Student: The target is an Hsp20/alpha crystallin family protein, possibly a single domain of it: MSEMANVEDKEEIKEIEEKSVKRVLIPEICMYDNKESTGYIMEVILPGVEKEDVKVKMNKDNLVIYGESDNIKYGGVFQLCCPVDHENAKSTYNNGLLKIEVPYIDELKDIIEVKIE

The starting binder is this nanobody: EVQVVESGGGLVQPGGSLRLSCAASGFSESFSSYHVGWYRQAPGNQHERVAIISRGGRTYYPDSVKGRFTISRDNAKNTGYLQMNSLKSEDTAVYYCAATLLGHRQRWYWGQGTQVTVSS

Predicted structure:
């Protein structure tokens, strides 16, 4: 069961619920580390939602999902325990399955050895 | 059920150091499968993440503590640690440990908190 812990995105979820007479559901989500343990792989289930009606928003700490079909709205805010490099997130959507890959922030990226002369 | 218990809080002067411990137990998965984080909350504020160490060993710190705080873990002892150096009055807060398991939704296991007070 998804838990809504990010206060900053709470207003967006309330707006969705207040504007809709449709059922509002929190989508099913699975999260894993990638093979190298350098990022998330996330899979979000949005049955009946067309690609054009899916919105995915991220910052370093949160994933926000919105999807809408004729009968159902999906909305969820998912707090990420490990901060992510959200500008390098990649996603695909196929037949109700949203897949997201995003690296964790790497603070040692671009570190180089300094020569001692 | 997974439980985490913090210890090591107390009163310290500005510029001083403390080491917090996060003892974990009750696993259905090995402790090495969890991400471990430290969060703090001062009165009237929301939780701030001050350190995270992933199961893979990557660490992250916000600018407010970077260079002063160090997170580590000892998977053999099922324990996470937060070394806090060069403490400032603005570091005064209740500090919480969280263990997080990925899978079908993220599962969060929080400790009760330990008070850190930085005061002359």
């Amino acid at each position: 069961m998804s838990e809504m812990a990010n206060v900053e995105d709470k207003e967006e979820i309330k707006e969705i619920e207040e504007k809709s007479v449709k059922r509002v559901l929190i989508p099913e989500i699975c999260m894993y580390d990638n093979k190298e343990s350098t990022g998330y792989i996330m899979e979000v289930i949005l049955p009946g939602v067309e690609k054009e009606d899916v919105k995915v928003k991220m910052n370093k700490d949160n994933l926000v999902i919105y999807g809408e079909s004729d009968n159902i709205k999906y909305g969820g805010v998912f707090q990420l325990c490990c901060p992510v490099d959200h500008e390098n997130a990649k996603s695909t959507y196929n037949n109700g399955l949203l897949k997201i890959e995003v690296p964790y922030i790497d603070e040692l990226k671009d570190i180089i050895e300094v020569k001692i002369e | 059920e997974v439980q985490v218990v913090e210890s090591g809080g107390g009163l310290v002067q500005p510029g001083g150091s403390l080491r917090l411990s996060c003892a974990a137990s009750g696993f259905s998965e090995s402790f090495s499968s969890y991400h471990v984080g430290w969060y703090r909350q001062a009165p009237g504020n929301q939780h701030e993440r001050v350190a995270i160490i992933s199961r893979g060993g990557r660490t992250y710190y916000p600018d407010s503590v970077k260079g002063r705080f160090t997170i580590s873990r000892d998977n053999a002892k099922n324990t996470g640690y937060l070394q806090m150096n060069s403490l400032k009055s603005e570091d005064t807060a209740v500090y919480y440990c969280a263990a997080t398991l990925l899978g079908h939704r993220q599962r969060w296991y929080w400790g009760q908190g330990t008070q850190v007070t930085v005061s002359s």

How does it sit?

Tutor: Structures and binding changes alike are computed here, not measured in the lab. Numbering is sequential along each chain, with no antibody scheme.

CDR3 runs along the target's Cys30 to Asp33 strand, with binder Leu102 against target Met31, Tyr32, Asp33 and Tyr40. Binder His35, Ile52, Thr100, Gln106 and Trp108 surround target Cys81. Binder Arg49, Arg55, Arg58 and Lys66 form salt bridges with target Asp61, Asp33, Asp106 and Glu107, respectively. This design is our reference until a variant beats it.

Student: Is Ser54Ile/Arg58Tyr/Leu102Asn predicted to enhance binding?

Tutor: No, predicted binding drops sharply. The variant cannot be placed reliably, so its contacts are unknown. It gives up the charge facing target Asp106 and makes the group beside target Met31 and Tyr40 polar, but no single replacement can be blamed.

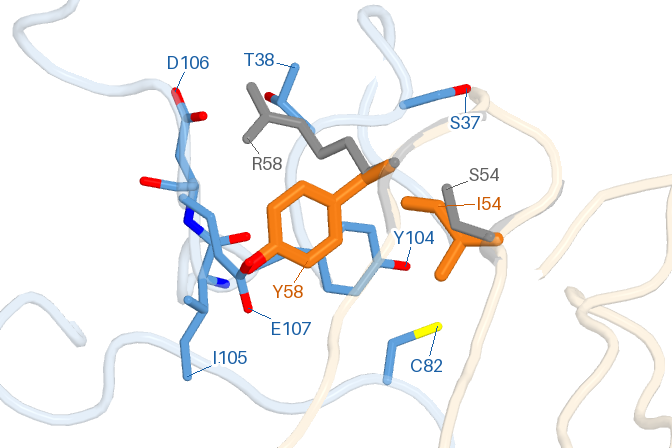
Arg58Tyr and Ser54Ile are laid onto the earlier pose near target Cys82, Tyr104 and Asp106, with old side chains gray, new ones orange and target residues blue. Throughout, dashed lines are the polar contacts of just the one model drawn; some don't hold up in repeat predictions, and the text doesn't count them.

Student: Does Leu102Thr/Gly103Leu/His104Lys retain, exceed or fall short of the reference's predicted binding?

Tutor: It falls short. Binder Thr102 gains hydrogen bonds to target Asp33 but loses leucine's contact with Met31 and Tyr32. Binder Leu103 lacks glycine's backbone bond to target Met31, and Lys104 only grazes the strand. The new polar bonds apparently do not repay those losses.

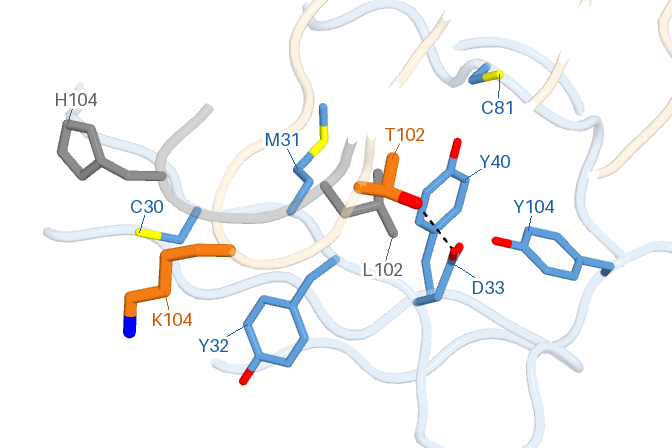
Leu102Thr and His104Lys are shown with target Cys30, Met31, Asp33 and Tyr40.

Student: Does Tyr60Phe give better predicted affinity than the reference?

Tutor: No, about equal, so tyrosine stays. The ring still rests on target Pro83 and Ile105 and adds Cys82 and Tyr104, while binder Ile52 and Arg58 lose some packing. The hydroxyl seems dispensable.

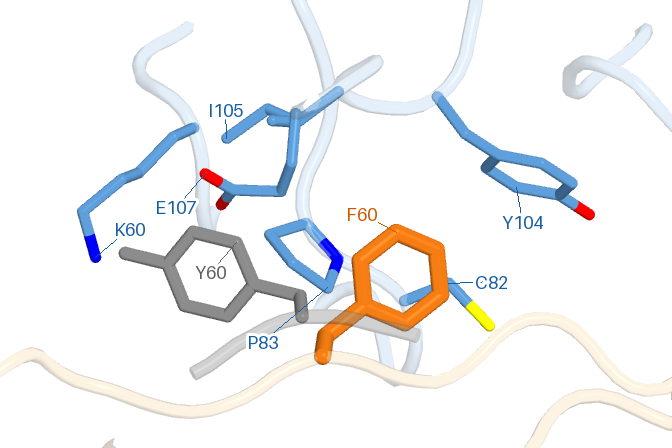
Tyr60Phe is shown with target Cys82, Pro83, Tyr104 and Ile105.

Student: Does Ser54Thr/Arg55Lys improve modelled binding?

Tutor: Yes, greatly, and it becomes the reference. Binder Ser54 hardly reaches target Cys82, whereas threonine, with its extra methyl, nestles against Cys82 and Tyr104. Binder Lys55 keeps the salt bridge to target Asp33 and touches Ser37. Binder His35 also gains packing with target Tyr104, and binder His104 a backbone bond to target Met31. A snugger fit is a plausible cause, though the replacements share the credit.

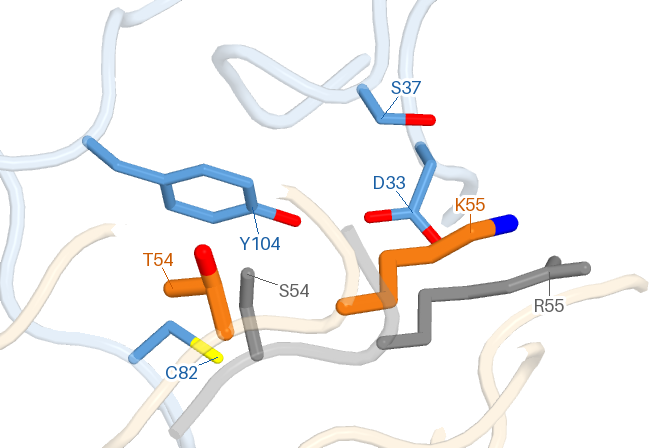
Arg55Lys and Ser54Thr are shown with target Asp33, Ser37, Cys82 and Tyr104.

Student: Is Arg58Phe/Tyr60Ser/Gly103Met expected to enhance binding?

Tutor: No, it is expected to reduce binding greatly. Binder Phe58 stays against target Thr38 and Asp106, without arginine's salt bridge or its bond to the target Tyr104 backbone. Binder Ser60 bonds to target Glu107 but leaves Lys60 and Ile105, while binder Met103 preserves the backbone pairing. Losing the ring at 60 may contribute.

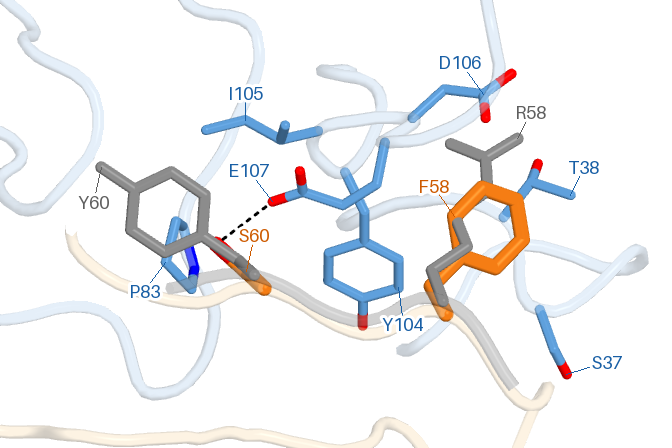
Arg58Phe and Tyr60Ser are shown with target Thr38, Pro83, Ile105, Asp106 and Glu107.

Student: Does His104Arg retain, exceed or fall short of the reference's computed binding?

Tutor: It retains it, and the reference is unchanged. The hydrogen bond to target Tyr32 goes, but the bond to Met31 survives. That one uses only backbone atoms, which may explain the tolerance.

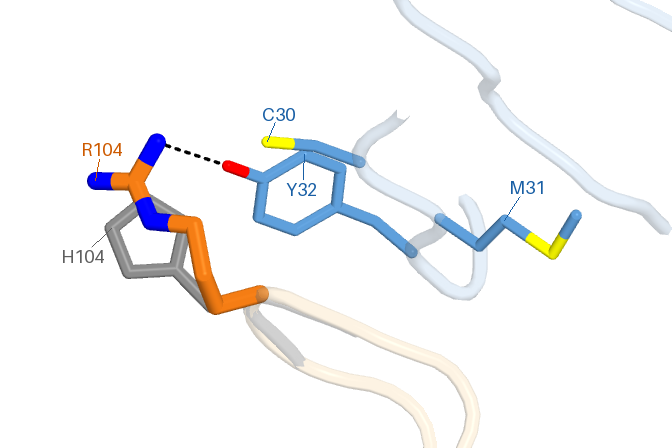
His104Arg is shown with target Cys30, Met31 and Tyr32.

Student: Does Arg105His give better predicted affinity?

Tutor: No, poorer. Binder Arg105 only brushes target Met31, while histidine lies against Ile29 and pairs with its backbone. Meanwhile binder His104 loses its backbone bond to target Met31. That exchange does not clearly explain the decline.

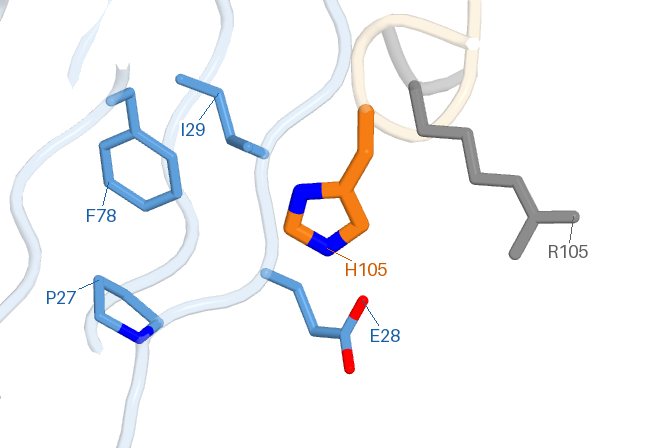
Arg105His is shown near target Pro27, Glu28 and Ile29, with the old binder laid onto the new pose.

Student: Does Gly56Met/Leu102Phe improve predicted binding?

Tutor: No, it makes it much worse. Binder Met56 reaches target Ser37 more fully, and binder Phe102 adds target Cys81 to leucine's partners. But binder Thr54 comes away from target Cys82 and Tyr104, and binder His35 loses packing with that tyrosine. The added bulk may disturb the neighbouring fit.

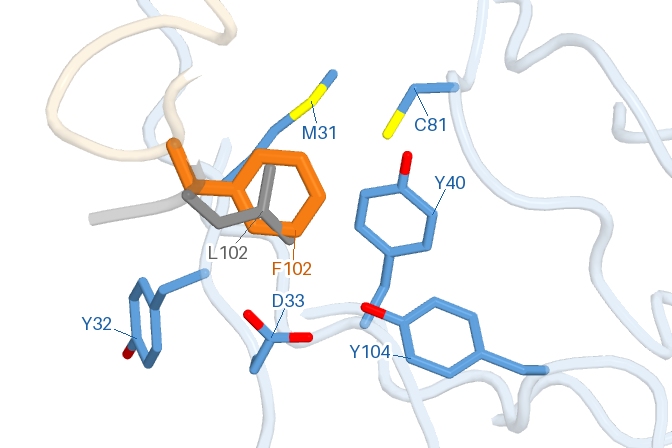
Leu102Phe is shown with target Met31, Tyr40, Cys81 and Tyr104.

Student: Is Arg58Glu/Tyr60Phe predicted to enhance binding?

Tutor: No, predicted binding falls steeply, and no dependable pose emerges. Since Tyr60Phe alone is neutral in the starting design, suspicion falls on binder Glu58. It puts a negative charge where arginine pairs with target Asp106, so repulsion is likely.

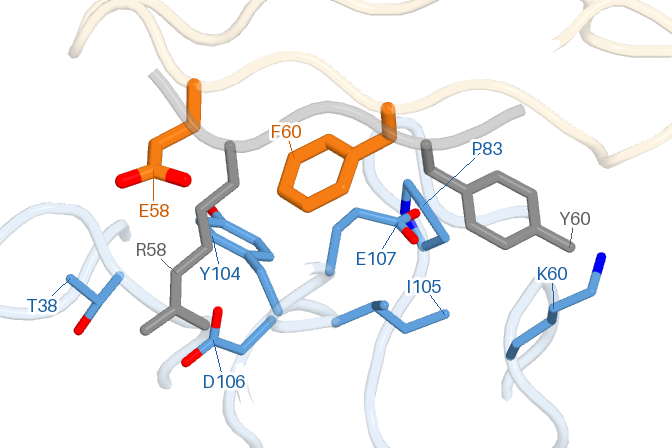
Tyr60Phe and Arg58Glu are shown with target Pro83, Ile105 and Asp106.

Student: Does His35Arg/Lys55Asp/Thr100Phe retain, exceed or fall short of the reference's modelled binding?

Tutor: It falls far short. Binder Asp55 loses lysine's salt bridge to target Asp33, which presumably repels it, and finds no lasting partner. Binder Arg35 takes over that bridge and Phe100 still meets target Cys81, but binder Ile52 and Thr54 both leave target Cys82, perhaps through crowding.

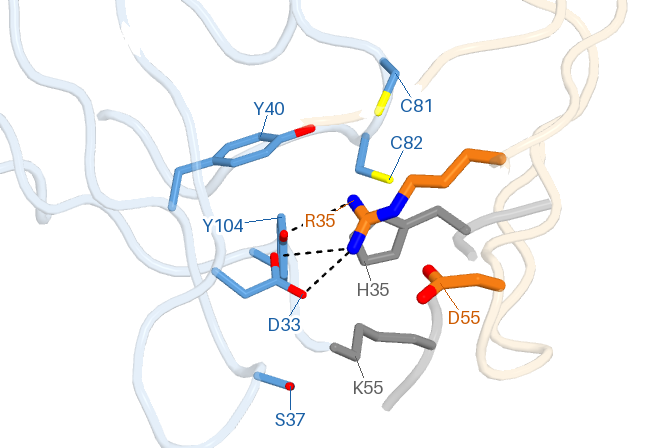
His35Arg and Lys55Asp are shown with target Asp33, Ser37, Cys82 and Tyr104.

Student: Does Arg58Ile give better predicted affinity than the reference?

Tutor: Yes, better, and it joins Thr54 and Lys55 in the new reference. Isoleucine gives up the salt bridge to target Asp106 and the bond to the target Tyr104 backbone, and instead fits against both residues and Thr38. Exposed salt bridges often contribute little because water competes for the charges, so a compact, branched hydrocarbon may suit this patch better. Contacts shift elsewhere too: binder His104 trades its bond with target Met31 for one with Glu28.

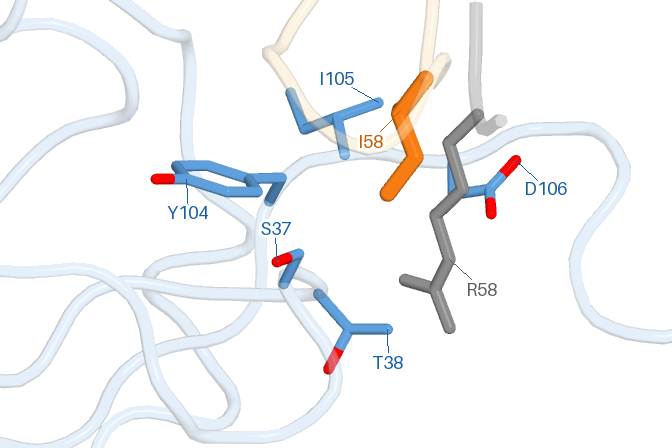
Arg58Ile is shown with target Thr38, Tyr104 and Asp106.

Student: Does Tyr60Gly/Leu102Tyr/Arg105Lys improve computed binding?

Tutor: No, it makes it far worse, with no trustworthy arrangement to inspect. Glycine removes the ring covering target Pro83 and Ile105, and tyrosine may be too large for leucine's place by target Met31. Lysine's effect near target Ile29 cannot be separated out.

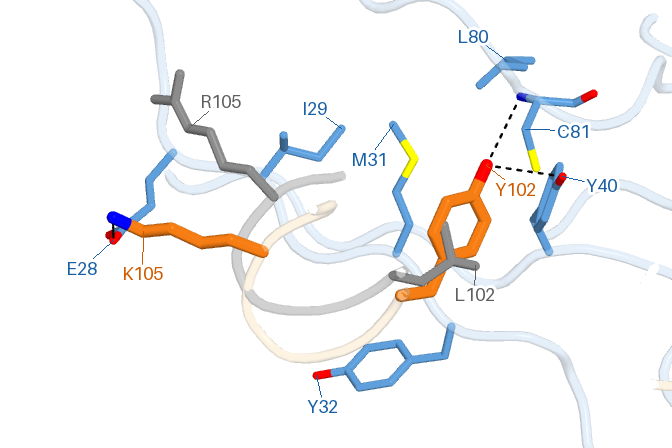
Leu102Tyr and Arg105Lys are shown with target Ile29, Met31 and Tyr40.

Student: Is Ile58Tyr/Arg105Tyr expected to enhance binding?

Tutor: No, it is expected to reduce it. Binder Tyr105 spreads from target Ile29 to Glu28 and Phe78 and bonds to the target backbone. Binder Tyr58 bonds to the target Ile105 backbone but leaves Thr38 and Asp106. Binder His35 also loses its bond to target Tyr104, and binder Thr54 its contact with target Cys82. Gains at the edge may not offset a looser centre.

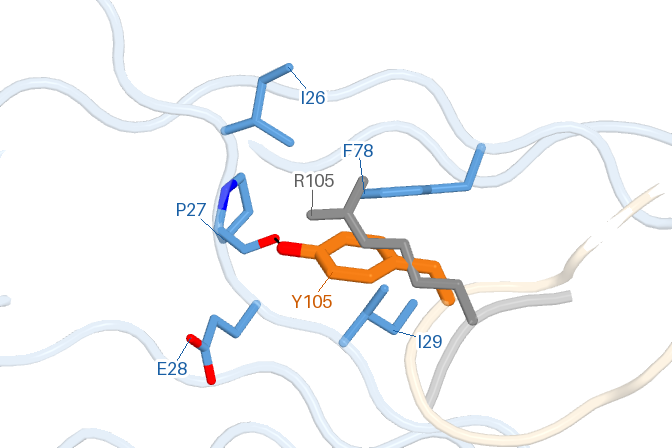
Arg105Tyr is shown with target Pro27, Glu28, Ile29 and Phe78.

Student: Does Tyr60Pro/Leu102Arg retain, exceed or fall short of the reference's predicted binding?

Tutor: It falls far short, and its placement is too uncertain to give contacts. Proline removes the aromatic ring from target Pro83 and could distort the binder's strand, while arginine brings charge to leucine's largely nonpolar site. Either could be responsible.

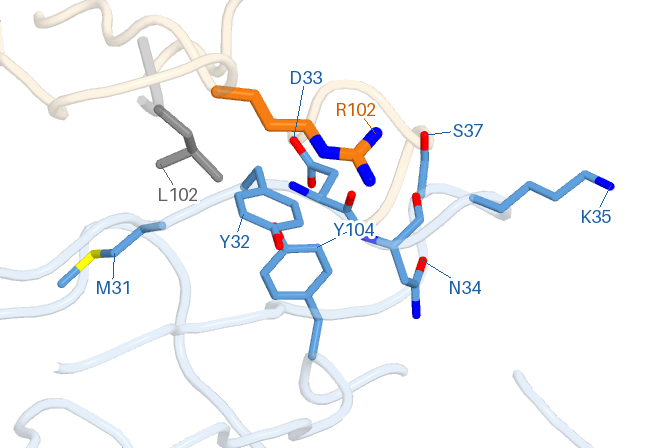
Leu102Arg is laid onto the earlier pose near target Met31, Tyr32 and Asp33.

Student: Does Thr54Ile/Tyr60His/Leu102Met give better modelled affinity?

Tutor: No, poorer. Binder Ile54 and His60 keep their predecessors' partners, while Met102 loses target Asp33 and binder His35 loses its bond to target Tyr104. Such similar contacts leave the cause unclear.

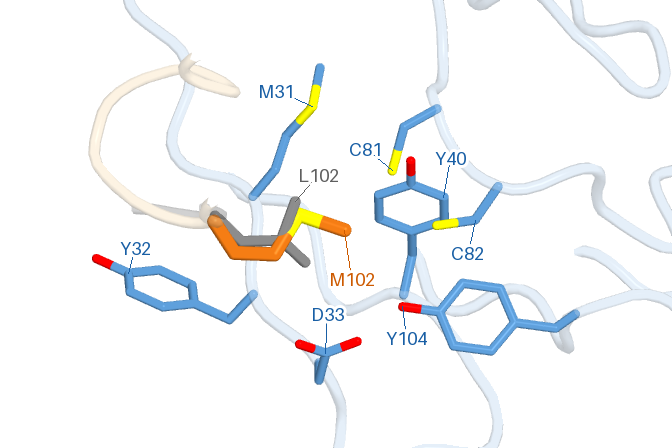
Leu102Met is shown with target Met31, Tyr32, Asp33 and Tyr40.

Student: Does Tyr60Val/Gly103Ala improve predicted binding?

Tutor: No, it makes it much worse, and no credible complex results. Valine may be too short to cover target Pro83 and Ile105, and alanine may hinder glycine's backbone pairing with target Met31. The earlier binder Met103 keeps that pairing, though, so a side chain there need not break it.

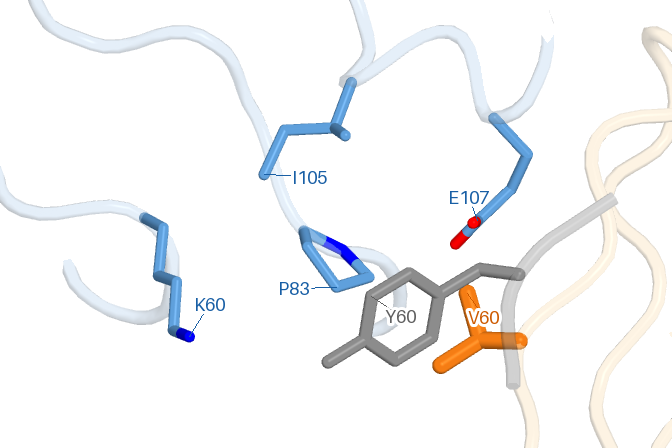
Tyr60Val is shown with target Lys60, Pro83 and Ile105.

Student: Is His104Arg/Arg105Gly/Trp108Tyr predicted to enhance binding?

Tutor: Yes, predicted binding improves, and this becomes the reference. Binder Gly105 swaps arginine's packing against target Ile29 for a backbone hydrogen bond. Binder Arg104 drops the bond to target Glu28, and binder Tyr108 keeps target Cys81 but releases Leu80. Glycine's flexibility might ease the strand pairing, but His105 makes the same bond and fares worse, so the bond alone is no explanation. The credit belongs to the combination.

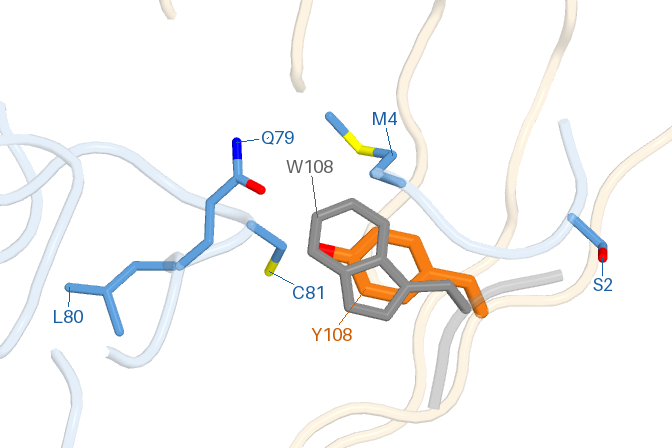
Trp108Tyr is shown with target Gln79, Leu80 and Cys81.

Student: Does Thr100Ser retain, exceed or fall short of the reference's computed binding?

Tutor: It falls short. Binder Thr100 sits against target Cys81, which serine scarcely reaches. The two differ by just a methyl group, so that small nonpolar contact probably matters.

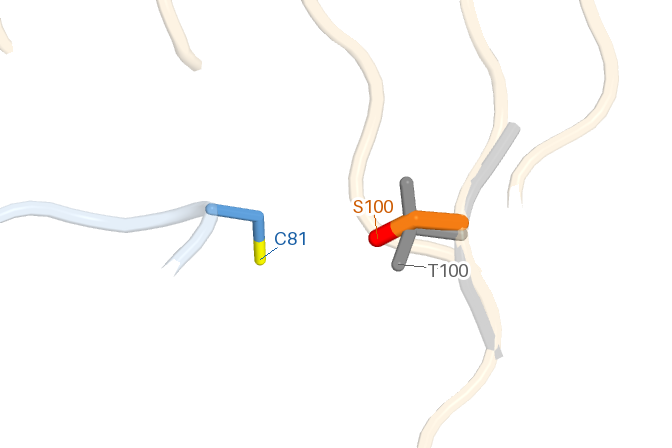
Thr100Ser is shown with target Cys81.

Student: Which design is best overall?

Tutor: The one carrying Ser54Thr/Arg55Lys/Arg58Ile/His104Arg/Arg105Gly/Trp108Tyr. Its interface is confidently modelled, and its predicted binding is far better than at the start. Its sequence is: EVQVVESGGGLVQPGGSLRLSCAASGFSESFSSYHVGWYRQAPGNQHERVAIITKGGITYYPDSVKGRFTISRDNAKNTGYLQMNSLKSEDTAVYYCAATLLGRGQRYYWGQGTQVTVSS

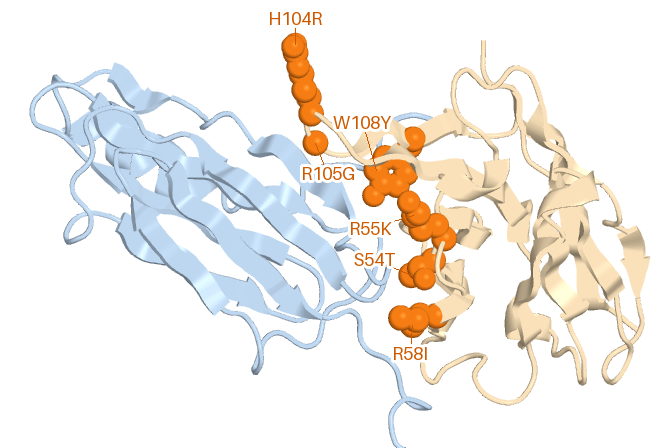
The whole final complex shows the target in pale blue and the binder in pale orange, with side chains that differ from the start as orange spheres.

Student: So what does this target want from a binder?

Tutor: The predictions favor a close fit around target Cys81, Cys82 and Tyr104, using compact, branched binder side chains: Thr54, Ile58 and Thr100. They favor tyrosine or phenylalanine at binder position 60, over target Pro83 and Ile105, and a positive residue at binder position 55, near target Asp33.

Along the target's Ile29 to Asp33 strand, they favor binder Leu102 and backbone pairing through Gly103 and Gly105, the latter introduced together with Arg104 and Tyr108. Every variant replacing Leu102 or Gly103 fares worse, though always with other replacements present. Binder His35, Arg49, Lys66 and Gln106 supply hydrogen bonds or salt bridges in the final complex, but none is tested alone.

The predictions argue against acidic residues at binder positions 55 and 58, small ones at 60, and bulky or polar ones at 102. They also discourage adding contacts at the edge when the fit around target Cys82 and Tyr104 loosens in return.